# Designing a minibinder against a Pseudomonas TnsA endonuclease-like protein

Target sequence: MDLSLNTRSLHPGYTLGPARPVVCGRHGKLVTFFASQKNDAPVGCESLLEADYCLFLEYLPSVISYRAQPFTVYFRDPALRYTPDFIATLDDGREVLYEIKSNSSGRDPRWQQRRARLEELLGINGLSFEYVEEHQFRHPILLNNLRILHHFGFNGSPSSPPSIVRLLLQQPDQHATIGELIRLGARQEDVTFALFHQFLRCNLQCPLDLRSKVWAD

Starting binder, 71 residues: MEEIIEKILRIVLKNRKKRQWQYFRVGGLTIRVLSMIRKDKETGRRKLVVLFGITDEDGRRRLLSYEIPLD

Co-folded model of the target and the binder:
């Protein structure tokens, strides 16, 4: 199902309309941008929480692309409108709508009642939906490691991972530290690129540094 | 495998996007394709750089890369 901004009704239970604008200059509203390699364009976010979730959507190999505030869903019966935080296209062909909440907002009874109503309406209309709370993804060490990998690997070469894997397989126990790979001639941006996109493995539950061990599957 | 790779390379070359991320499911394989246009530092000419991440039904992974001149 294509959930783009083509607004003609494709399903009897709902229509799609234009997204809410993500605008700078609204009093009290934070707008930030996440640099996306998968979309080859910045993604505008209404909060730092959403920007952190973009980092996970960028990291996950199953996510092909994603958009923030893609459109508003207008349900006919009952009459209700809903703008998801994100839509993602997955590698199995599904398009999934996401709603991201802080832990405190997720505990709000008004939201819980609205969530139950939304899940029912989306399900009846065949729209895939994922509700995500802050605690499910905002792990400080993991998130910081992903920020580092994303930052330094953003412009890494897609041609580099096979040569880095070959280098690695020539090492004792087929493991090497990041520092050792660099001394052997790998560029830092290529190693971090390969780690971010999971062409190489490392322990992301510990803070990354040059001594971090790297392996391939 | 070679025939599948050649078909995908033709698709990527036709699209010629600065940066592109694609997925294909063919014959029990999951193929993750990442491509970008890069400028060759030595010649200044553009090339299409393509990485294939291929996973078979048993979970075995294979990485292949290609560089195709554009100039």
């Amino acid at each position: 199902m294509d959930l783009s901004l083509n607004t003609r009704s494709l399903h009897p239970g709902y229509t799609l309309g234009p997204a809410r604008p993500v605008v700078c200059g609204r009093h009290g509203k934070l707008v930030t941008f996440f640099a996306s390699q998968k979309n080859d364009a910045p993604v505008g976010c209404e909060s730092l929480l959403e920007a952190d979730y973009c980092l996970f959507l960028e990291y996950l190999p199953s996510v092909i692309s994603y958009r923030a505030q893609p459109f508003t869903v207008y349900f006919r019966d009952p009459a209700l409108r809903y703008t998801p935080d994100f839509i993602a296209t997955l590698d199995d062909g599904r398009e999934v709508l996401y709603e991201i909440k802080s832990n405190s907002s997720g505990r709000d009874p008004r939201w819980q009642q609205r969530r139950a109503r939304l899940e029912e309406l989306l399900g009846i209309n065949g729209l895939s939906f994922e509700y995500v709370e802050e605690h499910q993804f905002r792990h400080p060490i993991l998130l910081n490691n992903l920020r580092i990998l994303h930052h330094f690997g953003f412009n890494g070469s897609p041609s580099s991972p096979p040569s880095i894997v070959r280098l690695l397989l020539q090492q004792p126990d087929q493991h090497a530290t990041i520092g050792e790979l660099i001394r052997l001639g790998a560029r830092q941006e290529d190693v971090t690129f390969a780690l971010f996109h999971q062409f190489l493995r490392c322990n992301l539950q510990c803070p990354l540094d040059l001594r971090s061990k790297v392996w391939a599957d | 495998m070679e025939e599948i790779i050649e078909k995908i390379l033709r698709i990527v070359l036709k699209n010629r996007k600065k940066r592109q991320w694609q997925y294909f499911r063919v014959g029990g394989l999951t193929i993750r394709v990442l491509s970008m246009i890069r400028k060759d530092k030595e010649t200044g000419r553009r090339k299409l750089v393509v990485l294939f991440g291929i996973t078979d039904e048993d979970g075995r992974r294979r990485l292949l890369s290609y560089e195709i001149p554009l100039d």

The site on the target includes a stretch from Phe154 to Val165, a helix end and loop around His197 and Phe199, a strand bearing Ile64, and loops holding Lys38 and Asp91. The starting binder has no reliable placement against the target. All structures and outcomes here come from a structural model, so they are plausible predictions that no experiment has checked.

## The binder's first three strands

The first candidate, Gly53Lys in strand 3, scores below the starting design. Neither version settles into a dependable pose, so contacts cannot explain the difference, and the swap is dropped.

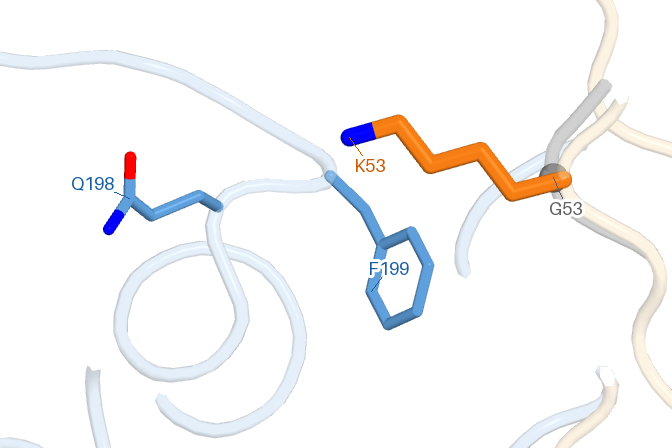
Gly53Lys near target Gln198 and Phe199, with the old side chain gray, the new one orange and target residues blue. Here and below, any dashes link polar atoms that lie close in one sampled model; the text goes by what most predictions agree on, which may be fewer bonds.

Tyr23Val/Phe52Met outperforms the starting design in silico and becomes the current lead. The binder now has a defined pose, with Val23 in strand 1 resting against target Ile64 and Asp91. Met52, in strand 3, makes no lasting target contact. A compact, branched side chain may fit beside Ile64 more easily than tyrosine, though either swap could be responsible.

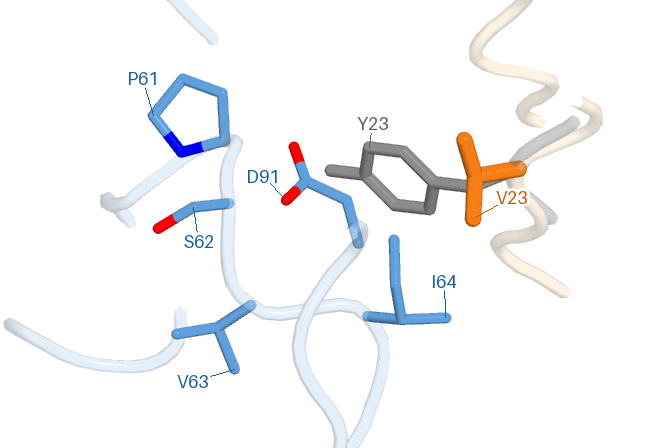
Tyr23Val with target Pro61, Ile64 and Asp91.

Trp21Phe/Gly53Lys scores far below the current lead. Trp21, in strand 1, lies against target Lys38, Ile64 and His197, while Gly53 has no steady partner. With both swapped, the pose becomes uncertain. Phenylalanine may be too small to span tryptophan's contacts, but the lysine's share is unknown.

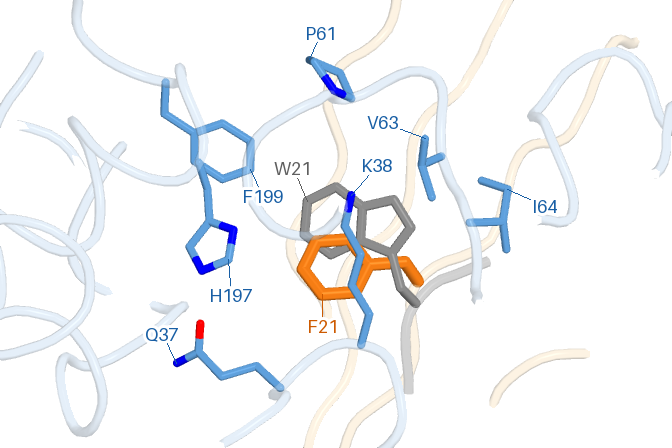
Trp21Phe with target Lys38, Ile64 and His197.

Val23Arg/Leu34Trp underperforms in silico. It replaces the valine beside target Ile64 with a long, charged side chain, and enlarges a strand 2 leucine that touches target Pro158 and Phe193. Either could crowd the interface, and no reliable pose remains.

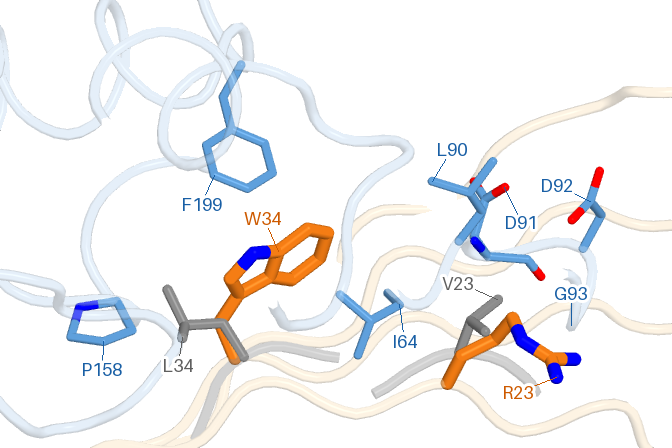
Val23Arg/Leu34Trp with target Ile64, Asp91, Pro158 and Phe199.

On its own, Leu51Asn scores far below the current lead. Leu51, in strand 3, nestles among target Pro158, Pro161, Pro162 and Phe199. These nonpolar rings offer an amide little to hydrogen-bond with, which probably explains why the model can no longer place the binder.

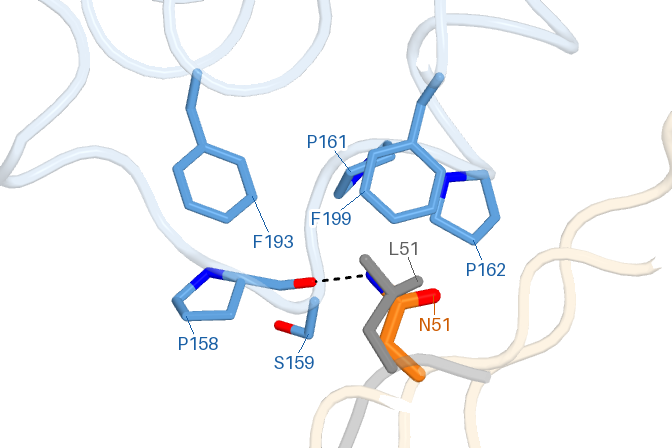
Leu51Asn with target Pro158, Pro161, Pro162 and Phe199.

## Strands 1 and 2 and the target's Lys38 and Asp91 loops

Trp21Tyr/Arg32Glu scores about level with the current lead and is not kept. The binder adopts a different pose. Tyr21 leaves tryptophan's partners for target Ala35, His150, His151 and Phe154, with a backbone hydrogen bond to Asn155. In strand 2, Arg32's salt bridge to target Asp91 is gone, and Glu32 only grazes target Phe33. The tie therefore does not show that the original interface tolerates these swaps.

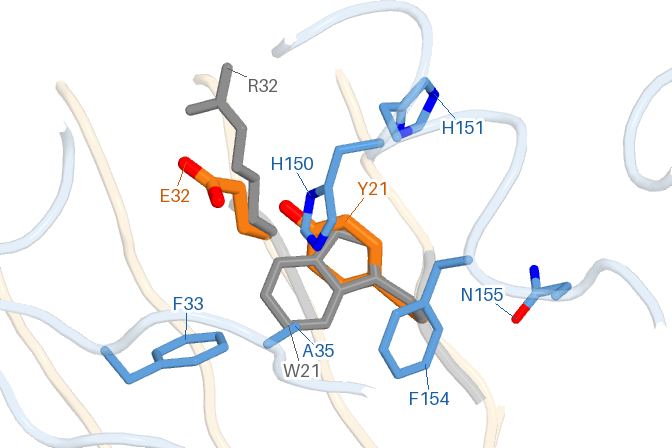
Trp21Tyr/Arg32Glu, with the old binder laid onto the new pose, near target Phe33, His150, His151 and Phe154.

Trp21Phe/Glu67Thr underperforms heavily in silico, and the pose is lost. Glu67, in strand 4, only brushes target Ser159, so suspicion falls on the smaller ring at position 21, although that swap is not isolated.

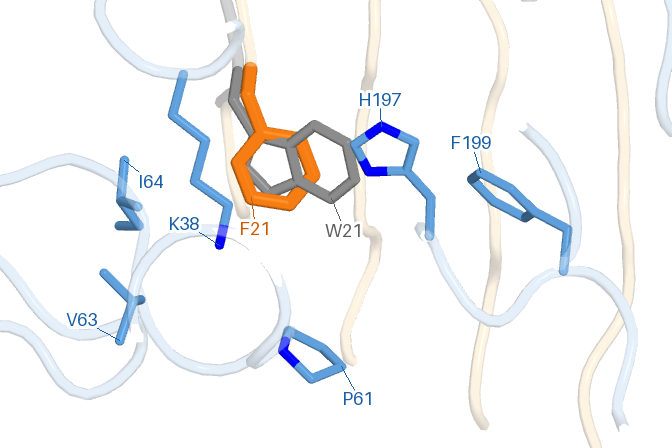
Trp21Phe with target Lys38, Ile64 and His197.

Val23Phe/Arg32Gln scores well below the current lead, with no dependable placement. Phenylalanine adds bulk beside target Ile64, and neutral glutamine cannot keep the salt bridge to target Asp91. Both are plausible costs.

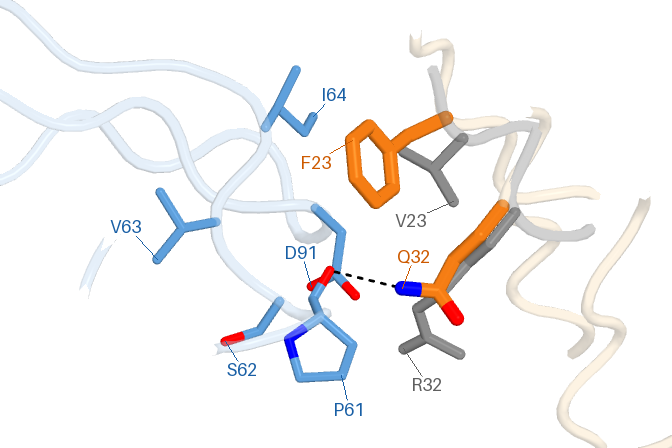
Val23Phe/Arg32Gln with target Pro61, Ile64 and Asp91.

## Strand 4 and the target's proline-rich stretch

Leu34Tyr/Ser65Tyr underperforms by a wide margin in silico. Leu34 meets target Pro158 and Phe193, and Ser65, in strand 4, sits against target Ser159 and Pro162. Two large rings may be more than this surface can accommodate, as the candidate has no clear pose.

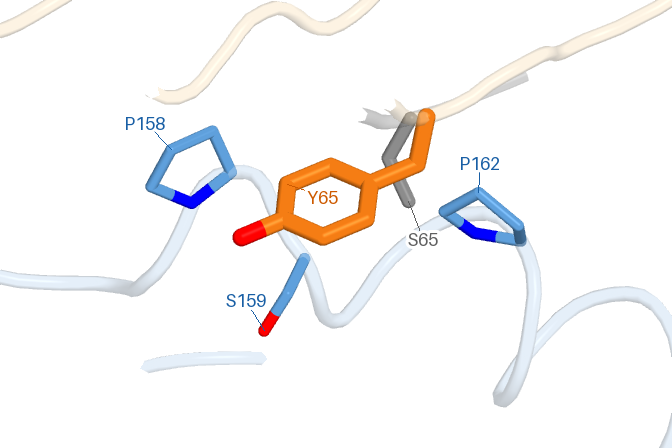
Ser65Tyr with target Pro158, Ser159 and Pro162.

Gln20Arg/Leu64Glu scores above the current lead and takes its place. Position 20, in strand 1, has no steady target contact before or after, and position 64, in strand 4, just skims target Pro162 either way. Binder Lys41 also comes near the like-charged target Arg187. These contacts do not explain the gain.

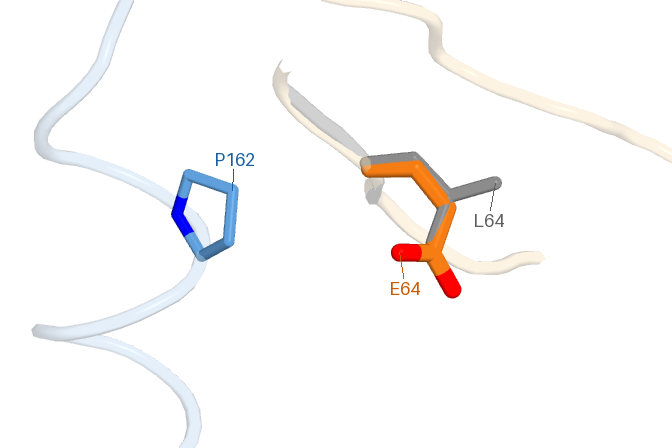
Leu64Glu beside target Pro162.

## Across the binder's sheet

Trp21Glu/Arg32Lys scores far below the new lead and has no reliable pose. Glutamate removes the broad ring that now lies against target Gln37, Lys38 and His197. Lysine keeps position 32 positive but may not reproduce arginine's reach to target Asp91.

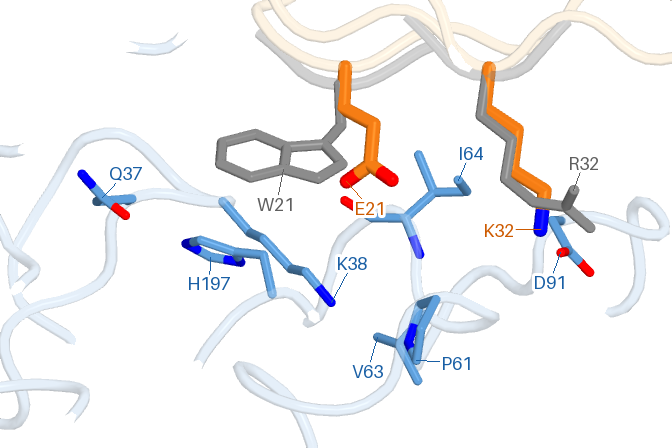
Trp21Glu/Arg32Lys, laid onto the earlier design's pose, with target Gln37, Lys38, Asp91 and His197.

Leu34Tyr alone underperforms sharply in silico. Tyrosine keeps leucine's contacts with target Pro158 and Phe193, but its surroundings change. Binder Arg19 gains a backbone hydrogen bond to target Asp40, and Trp21 reaches target Phe199. Meanwhile, binder Met36 loses target Phe193, and Arg38 loses hydrogen bonds to the backbone of target Asn155 and Gly156. In this background, the larger ring seems to disturb its neighbors along strand 2.

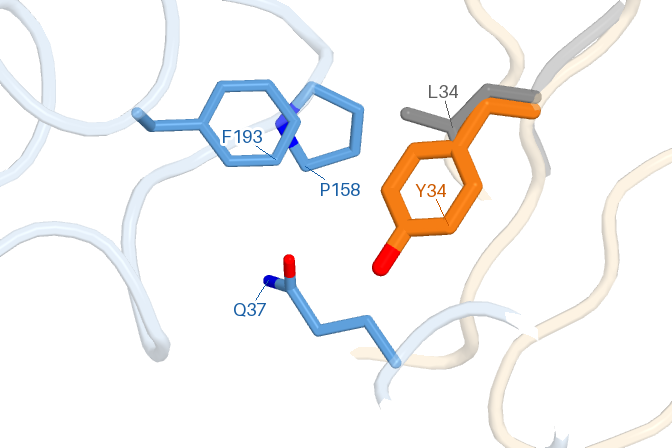
Leu34Tyr with target Gln37, Pro158 and Phe193.

Gly53Lys, applied to the current lead, outperforms it in silico and is carried forward. Where glycine had no lasting contact, lysine lightly touches target Gln198, and binder Leu34 gains target Phe199. Lysine also suits a strand better than glycine does and might steady the sheet. Since the same swap set back the starting design, any benefit appears to depend on the rest of the binder.

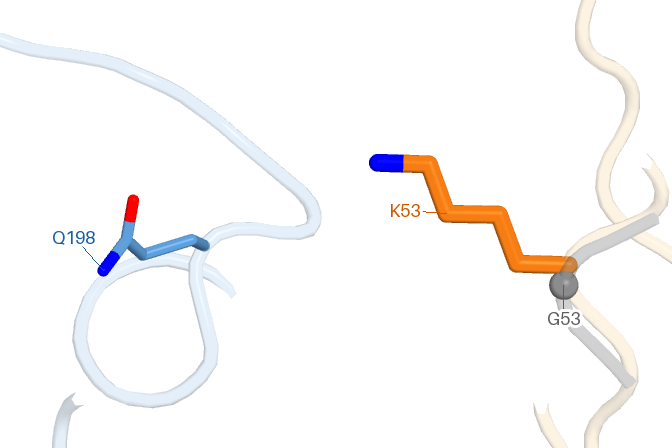
Gly53Lys beside target Gln198.

Leu34Phe/Leu63Lys scores far below the current lead. Leu63, in strand 4, covers target Pro161, Pro162 and Phe199, next to Leu34's patch of Pro158, Phe193 and Phe199. A charge on this nonpolar surface is a likely reason the pose disappears, though the phenylalanine may contribute.

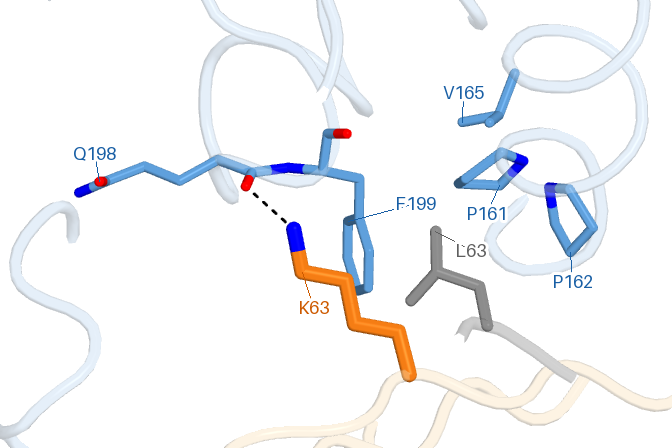
Leu63Lys with target Pro161, Pro162, Val165 and Phe199.

Trp21Tyr/Met36Thr greatly underperforms in silico and cannot be placed reliably. It shrinks both the ring against target Gln37, Lys38, Ile64 and His197 and the strand 2 side chain reaching target Pro158 and Phe193. Lost nonpolar contact at either spot could be the cause.

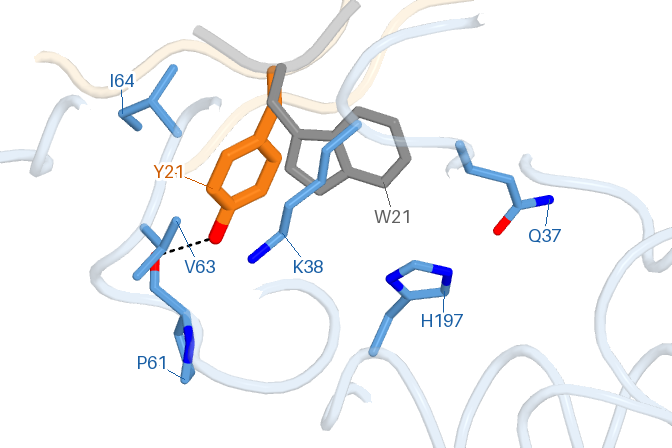
Trp21Tyr with target Gln37, Lys38, Ile64 and His197.

## Strand 2 between the target's Asp91 and Phe199

Thr30Lys/Leu34Tyr scores above the current lead and replaces it. Thr30, in strand 2, had no steady partner, whereas Lys30 lies along target Asp91 and forms a salt bridge with it. Tyr34 keeps only Phe199 of leucine's three partners. Binder Arg19 gains hydrogen bonds to target Asp40, Phe154 and Asn155, while binder Lys18 loses target Asp40 and Met36 loses target Phe193.

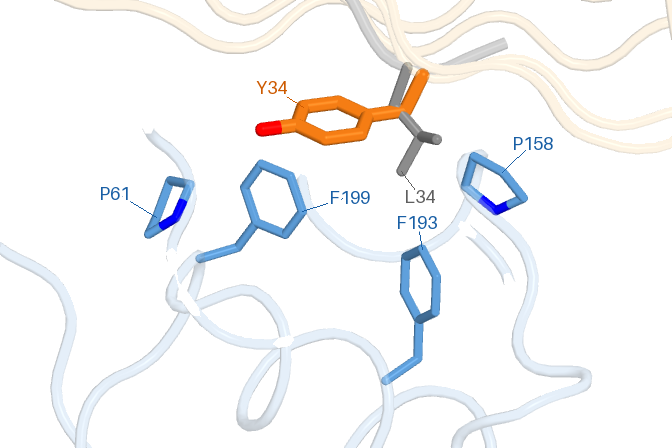
Leu34Tyr with target Pro61, Pro158, Phe193 and Phe199.

The reverse swap, Tyr34Leu, scores about the same as the current lead, so tyrosine stays. Leucine regains target Pro158 and Phe193, and Met36 regains Phe193, but Arg19's three hydrogen bonds go and binder Lys41 approaches target Arg187. These changes may roughly cancel. With tyrosine dispensable, Lys30 is the likely source of the preceding gain.

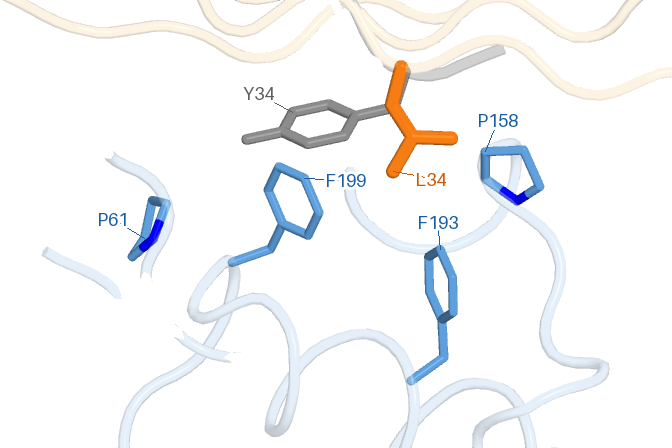
Tyr34Leu with target Pro61, Pro158, Phe193 and Phe199.

## What the target asks of a binder

The best design carries Gln20Arg/Tyr23Val/Thr30Lys/Leu34Tyr/Phe52Met/Gly53Lys/Leu64Glu. It far outperforms the starting design in silico, and its interface is predicted with confidence.

Final sequence: MEEIIEKILRIVLKNRKKRRWQVFRVGGLKIRVYSMIRKDKETGRRKLVVLMKITDEDGRRRLESYEIPLD

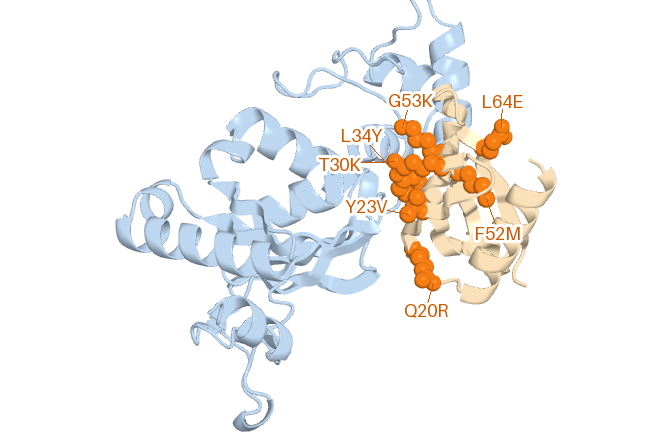
The final complex, with the target pale blue, the binder pale orange and side chains that differ from the start as orange spheres.

The predictions favor a sheet that lays nonpolar side chains over the target's Pro158, Pro161, Pro162 and Phe199. Binder Leu51 has the most direct support, joined by Leu63, Met36 and Val49, with a small serine at 65. Position 34 accepts leucine or tyrosine once Lys30 and Lys53 are present, but tyrosine is costly in a lead lacking them.

They also favor tryptophan at binder position 21, against target Gln37, Lys38 and His197, and a compact valine at 23, beside target Ile64, although both were varied only alongside other swaps. Target Asp91 is best met by positive side chains: Lys30 and Arg32 form salt bridges with it, and Arg25 hydrogen-bonds to its backbone. Binder Arg19 and Arg38 add hydrogen bonds along target Phe154 to Gly156.

The model argues against polar or charged side chains on the proline patch, and more tentatively against a smaller residue at 21, extra bulk at 23 or 65, and losing the arginine at 32.